Side-chain changes in a nanobody against hemin/hemoglobin-binding protein 1

The target is the NEAT domain of hemin/hemoglobin-binding protein 1 from Listeria monocytogenes serovar 1/2a.

Target sequence: LKDGTYSVDYTVIQGDSDSASMANDYFDKPATVTVNGGKSTVSLQVNHSKWITGLWVEGNAVSVTSKNASSDTRKVSFPVSTLSNPVNAKIKVDIDDDDLNYHHEYQIKLRFDEGSAKAL

Starting nanobody, numbered sequentially rather than by an antibody scheme: AVQLQASGGGFVQPGGSLRLSCAASGFTISPLIMGWFRQAPGKEREFVSAIGLSSGSTYYADSVKGRFTISRDNSKNTVYLQMNSLRAEDTATYYCAASFGSLKDLETVAYWGQGTQVTVSS

Predicted structure:
């Protein structure tokens, strides 16, 4: 992709296959991708922000760029090494409620649809 | 208290069909995903199918793809599993399950329902 800012579709897939991950539902679509000097930076929104207590892409914690408490969402930003192949990631889900104590990490990948890129 | 009530099991001949229902109640927070596992005698409980309660995205084990269809009715907090072209290997106790992440592995299940028996025999 040329330098610029794009709307890009993506799917969250399982860490060990090309099949969609059930964790995909936490990720709002599409992503925004900024290409500058051949380097790609992704911005996207996650829902259920209170439950998503960690998100790492290629081993690094993502940057939180904004939060919306009323919709329980947040936007995150992170560099990616490629848009042509799935990118390794990890998500942590923590929920503490009256009769629920749910704490799990999920290995996932982000698969960007580079052909869906639409200049903004 | 959370309750997942599975029903619709029964006795059917090979090639036949059954429809399972799982009615949910008592959630103070809605789970991300609901679905089905099954366990045949002497075997490990295994994933069958799941559906995202908000997205409607569906997931199937390879052994049931093309034969089983999962669906939901959010107004009734109920998921359904339509099982067509049933085979003897589908004989098992079917368990409804819910999660806040994945139903791929047993460890990530947040809530289990009671089982309903499906028996496929001539």
């Amino acid at each position: 992709l040329k330098d610029g800012t794009y709307s890009v579709d993506y799917t969250v897939i399982q860490g060990d296959s090309d099949s969609a991950s059930m964790a995909n539902d936490y990720f709002d679509k599409p992503a925004t991708v900024t290409v500058n000097g051949g380097k790609s930076t992704v911005s996207l929104q996650v829902n259920h922000s209170k439950w998503i207590t960690g998100l790492w892409v290629e081993g690094n914690a993502v940057s939180v760029t904004s939060k919306n408490a009323s919709s329980d969402t947040r936007k995150v930003s992170f560099p990616v090494s490629t848009l042509s192949n799935p990118v390794n990631a990890k998500i942590k889900v923590d929920i503490d409620d009256d009769d629920l104590n749910y704490h799990h990490e999920y290995q996932i990948k982000l698969r960007f649809d580079e052909g869906s890129a639409k200049a903004l | 208290a959370v309750q997942l009530q599975a029903s619709g099991g029964g006795f059917v001949q090979p090639g036949g069909s059954l429809r399972l229902s799982c009615a949910a109640s008592g959630f103070t927070i809605s789970p991300l995903i609901m679905g089905w596992f099954r366990q045949a005698p002497g075997k490990e409980r295994e994933f069958v199918s799941a559906i995202g309660l908000s997205s409607g995205s569906t997931y199937y084990a390879d052994s049931v793809k093309g034969r089983f269809t999962i669906s939901r009715d959010n107004s009734k907090n109920t998921v359904y599993l339509q099982m067509n072209s049933l085979r003897a290997e589908d004989t098992a106790t079917y368990y409804c399950a819910a999660s806040f992440g994945s139903l791929k592995d047993l460890e990530t299940v947040a809530y289990w329902g009671q089982g309903t028996q499906v028996t496929v025999s001539s």

All structures and outcomes here are computed predictions, untested by experiment.

The first step puts asparagine in place of the binder's Ser102, a CDR3 residue that rests against target Tyr106 and forms a backbone hydrogen bond with it. The predicted binding verdict is steady, so the starting sequence remains the working design. Asparagine keeps the packing without the hydrogen bond, and new bonds to target Ala23 and Asp25 elsewhere may offset the losses.

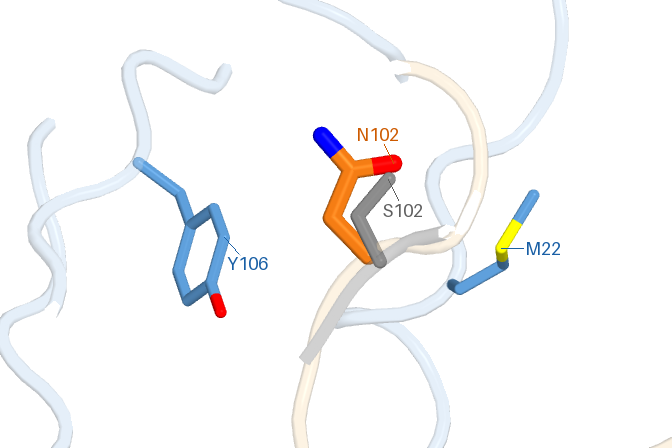
Asparagine (orange) in place of binder Ser102 (gray), with target Met22 and Tyr106 in blue. Each close-up shows one of several predicted models, with close polar atoms joined by dashes; the text follows the consensus of the predictions, so the two can differ.

Next comes tyrosine in place of Ala50 in CDR2, where the alanine touches target Met22. Carrying it, the binder is predicted to bind more weakly than the working design, and alanine stays. The tyrosine still meets Met22 and bonds to the backbone of target Ala20, but binder Phe47 loses its contact with Met22. The large ring probably crowds the residues around that methionine.

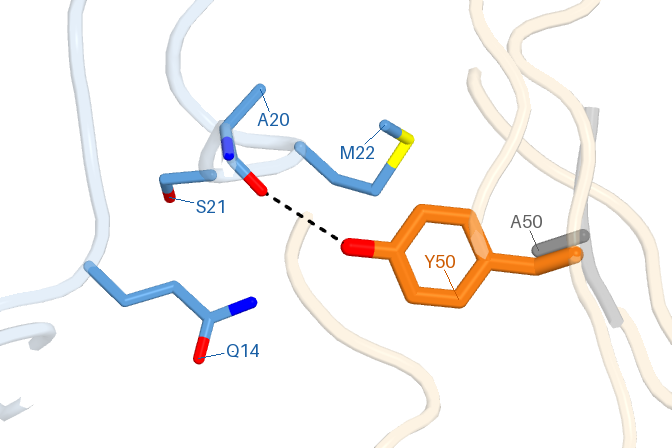
Tyrosine in place of binder Ala50, with target Ala20, Ser21 and Met22.

The third step puts leucine in place of Phe100 and isoleucine in place of Gly101, both in CDR3. The phenylalanine lies against target Trp51, Ile95, Leu100 and Tyr102, while the glycine hardly reaches the target. This variant's affinity is estimated to be higher, and it becomes the working design. Leucine keeps the same partners, and isoleucine adds packing against target Val93, Tyr102, His104 and Tyr106. Covering that largely aromatic surface is a plausible source of the gain, though the two replacements are not separated here.

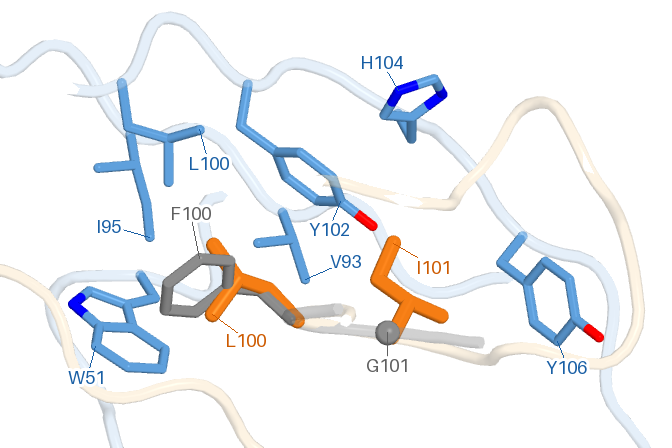
Leucine and isoleucine in place of binder Phe100 and Gly101, with target Trp51, Val93, Tyr102 and Tyr106.

Then phenylalanine goes in place of Ile33, a CDR1 residue in contact with target Met22. Predicted affinity improves, and the replacement is kept. The ring spans target Met22 and Asp25, while binder Leu32 trades Asp25 for target His48 and Trp51. Aromatic rings pair well with methionine, which may explain the gain along with the neighbor's new packing.

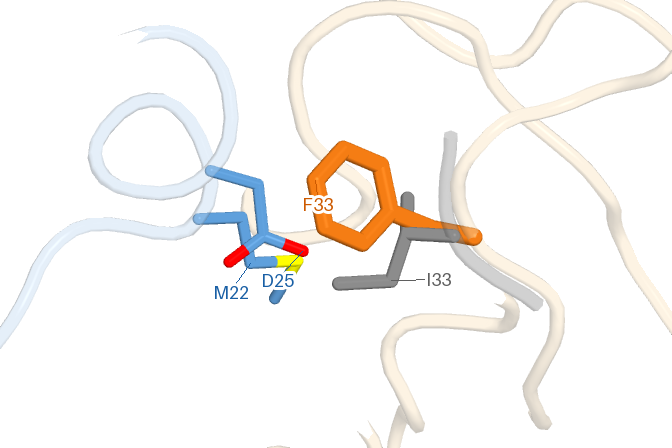
Phenylalanine in place of binder Ile33, with target Met22 and Asp25.

The fifth step puts arginine in place of the binder's Thr28, tyrosine in place of its Leu100 and asparagine in place of its Ser102. The threonine, in CDR1, only grazes target Asp97 and Asp99, the leucine covers the patch around target Trp51, and the serine bonds to target Tyr106. The computed verdict is slightly improved binding, and all three are carried forward. Arginine forms a salt bridge with Asp97, tyrosine keeps the patch covered and adds a backbone hydrogen bond with target Tyr102, and asparagine leans on Tyr106. Charge pairing and aromatic packing could both contribute.

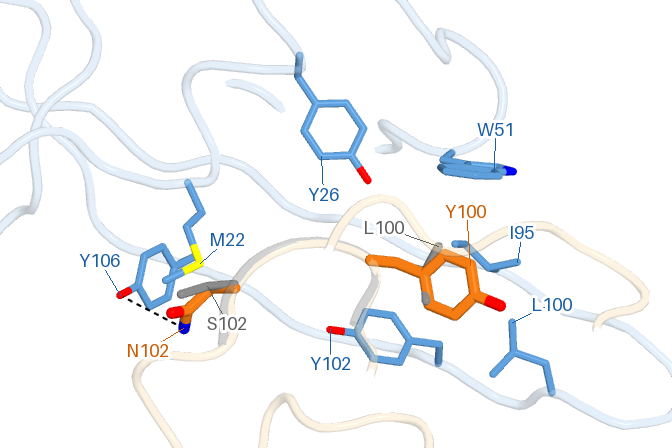
Tyrosine and asparagine in place of binder Leu100 and Ser102, with target Trp51, Tyr102 and Tyr106.

Next the binder takes threonine in place of Arg28, proline in place of Asn102 and serine in place of Thr108 in CDR3. The outgoing residues contact target Asp97, Tyr106 and His104, respectively. With these replacements, the modelled interaction is far weaker than the working design's, and none is kept. The salt bridge disappears and serine loses the His104 packing, although proline touches target Met22, Ala23 and Tyr106. The lost contacts or a backbone constrained by proline could be responsible.

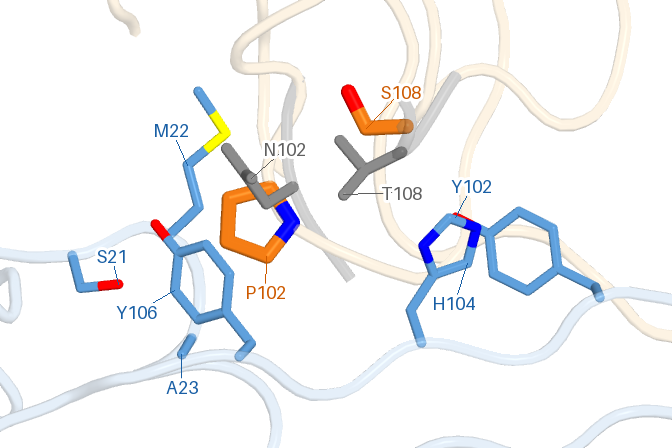
Proline and serine in place of binder Asn102 and Thr108, with target Met22, His104 and Tyr106.

The seventh step tries proline in place of Leu32, which sits in CDR1 against target Tyr26, His48 and Trp51. Estimated affinity is close to that of the working design, which keeps its leucine. Proline retains only Trp51, but binder Phe33 picks up Tyr26 and binder Ile29 reaches target Ile95, so the neighbors seem to compensate.

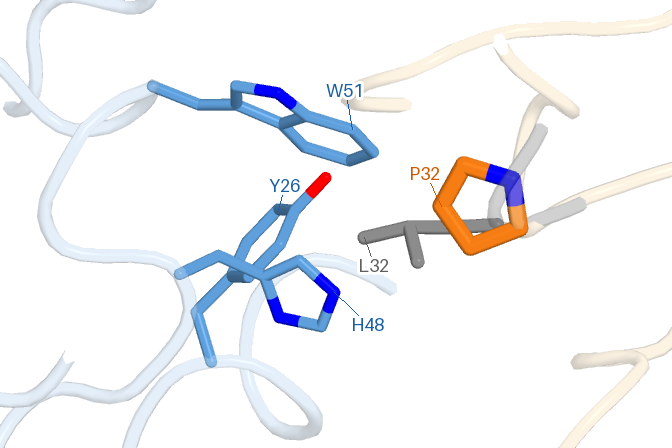
Proline in place of binder Leu32, with target Tyr26, His48 and Trp51.

Now arginine goes in place of Lys104, a CDR3 residue with a hydrogen bond to target Gln14 and a salt bridge to target Asp16. Predicted affinity improves slightly, and arginine joins the working design. It makes neither bond, merely brushing target Gln14 and Met22. Binder Ser99 regains a hydrogen bond to target Tyr102, but the arginine's own contacts do not explain the result.

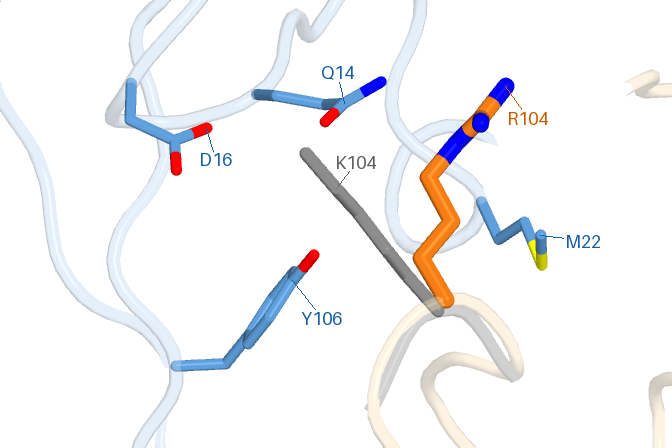
Arginine in place of binder Lys104, with target Gln14, Asp16 and Met22.

The ninth step gives the binder lysine in place of Arg28, valine in place of Ile101 and serine in place of Thr108. Beforehand, arginine pairs with target Asp97, isoleucine covers target Val93, Tyr102 and Tyr106, and threonine touches target His104. The predicted verdict is worsened binding, so the set is dropped. Lysine pairs with target Asp98 instead, valine keeps isoleucine's partners and adds target Tyr26, and serine exchanges the His104 packing for a hydrogen bond to Tyr106. The shifted salt bridge or the missing threonine methyl group may be the cost.

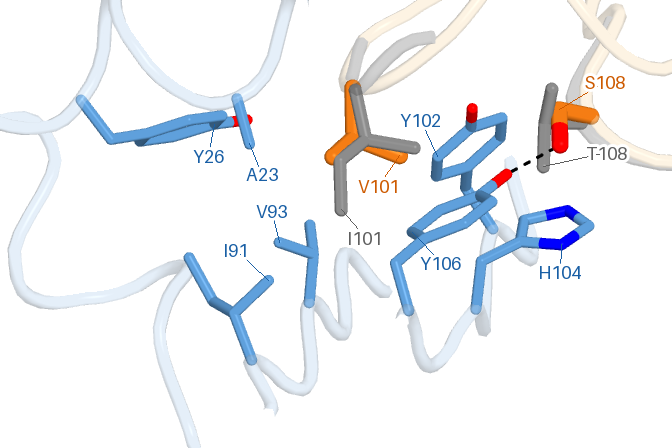
Valine and serine in place of binder Ile101 and Thr108, with target Val93, Tyr102, His104 and Tyr106.

Next is leucine in place of the binder's Tyr100, whose ring lies against target Trp51, Ile95, Leu100 and Tyr102. Carrying leucine, the binder is expected to bind far more weakly than the working design, so tyrosine stays. Leucine no longer reaches Trp51, and binder Ile101 and Asn102 lose their hydrogen bonds to the target. Leucine did reach Trp51 in the third step, so the need for a ring probably depends on the surrounding sequence.

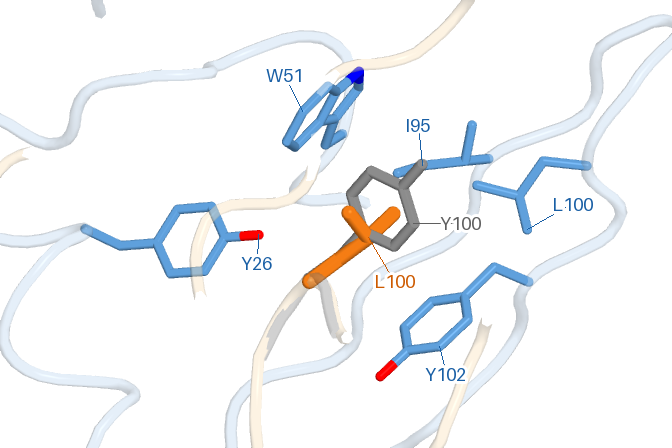
Leucine in place of binder Tyr100, with target Trp51, Ile95, Leu100 and Tyr102.

The eleventh step puts isoleucine in place of Ala50 in CDR2, with phenylalanine in place of Leu103 and leucine in place of Ala110 in CDR3. Ala50 and Leu103 touch target Met22, and Ala110 touches target Tyr102. The variant's affinity is estimated to be far lower, and the working design is unchanged. The binder cannot be placed reliably on the target, so its new contacts are unknown. All three side chains grow, which suggests crowding without showing where.

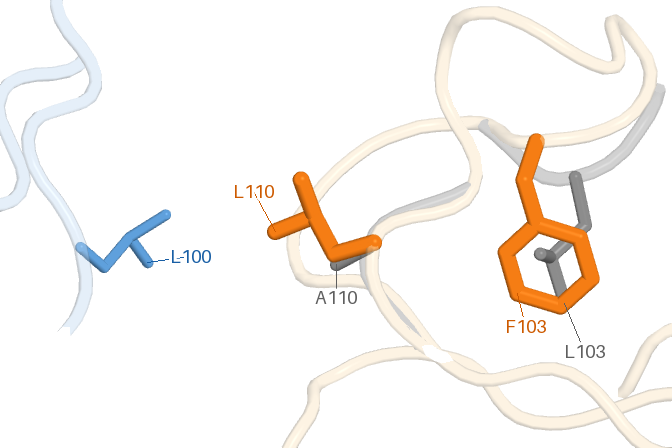
Phenylalanine and leucine in place of binder Leu103 and Ala110, with target Leu100 and the old binder overlaid on the new pose.

Then the binder receives leucine in place of Phe33, which contacts target Met22 and Asp25, and glycine in place of Asn102, which rests on and bonds to target Tyr106. Computed affinity falls sharply, and neither is adopted. Leucine keeps only Met22, glycine scarcely touches the target, and binder Leu32 leaves target His48 and Trp51. This looks like a reversal of the fourth step, though glycine may also loosen CDR3.

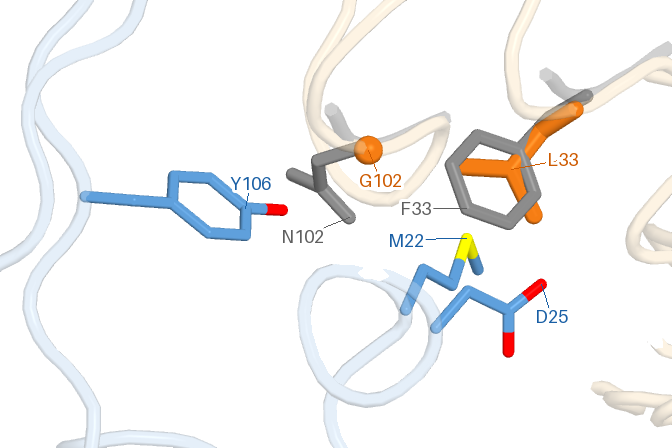
Leucine and glycine in place of binder Phe33 and Asn102, with target Met22, Asp25 and Tyr106.

The thirteenth step tries valine alone in place of binder Ile101, which sits against target Val93, Tyr102 and Tyr106. The modelled binding verdict is steady, and isoleucine remains. Valine trades Tyr106 for target Tyr26 and keeps the rest, so either branched side chain appears adequate. The ninth step's loss therefore probably comes from its other replacements or from the combination.

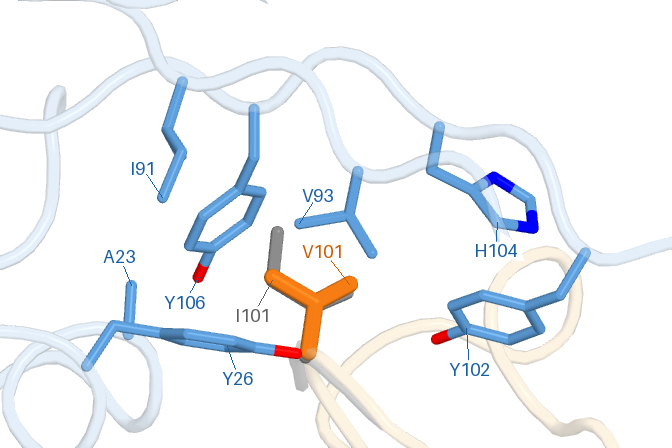
Valine in place of binder Ile101, with target Tyr26, Val93, Tyr102 and Tyr106.

Next asparagine goes in place of binder Arg104, which only skims target Gln14 and Met22. Predicted affinity worsens, and arginine is retained. Asparagine forms a hydrogen bond with Gln14, as lysine did, yet both fare worse than arginine. The contacts offer no clear reason.

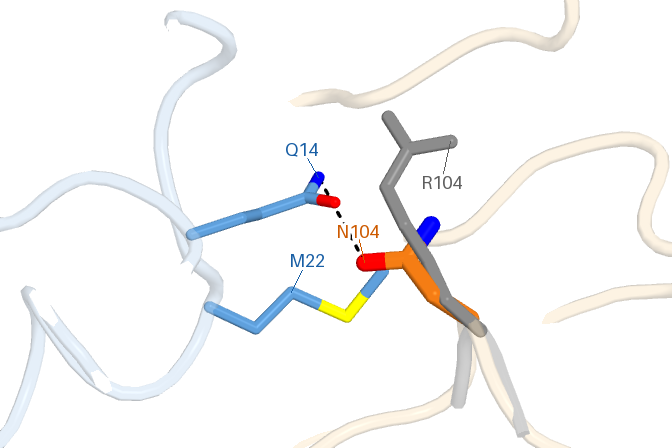
Asparagine in place of binder Arg104, with target Gln14 and Met22.

The best design overall comes from the eighth step and is predicted to bind far better than the start. Its new residues are Arg28, Phe33, Tyr100, Ile101, Asn102 and Arg104.

Final sequence: AVQLQASGGGFVQPGGSLRLSCAASGFRISPLFMGWFRQAPGKEREFVSAIGLSSGSTYYADSVKGRFTISRDNSKNTVYLQMNSLRAEDTATYYCAASYINLRDLETVAYWGQGTQVTVSS

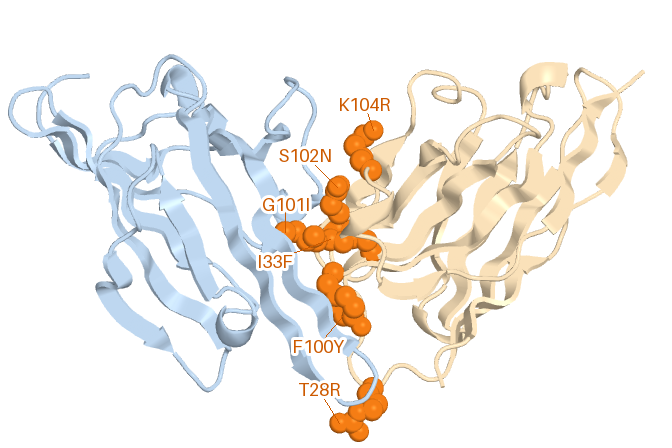
The whole final complex, with the target in pale blue, the binder in pale orange and side chains that differ from the start as orange spheres.

Against this target, the predictions favor a CDR3 that covers the hydrophobic and aromatic surface. That means tyrosine at binder position 100 against target Trp51 and Ile95, and isoleucine or valine at 101 against target Val93 and Tyr102. They also favor surrounding target Met22 with binder Phe33, Phe47, Tyr59, Leu103 and a small residue at 50. Arginine is preferred at binder position 104, for unclear reasons. Binder Arg28 facing target Asp97 and binder Thr108 against target His104 look useful, though that evidence comes only from combined replacements.

Binder position 32 tolerates proline, and 102 accepts serine or asparagine. The predictions argue against tyrosine at 50, asparagine at 104 and, in the final sequence, leucine at 100. They also disfavor the combinations that put proline or glycine at 102, shrink 33 or 108, or enlarge 50, 103 and 110 together.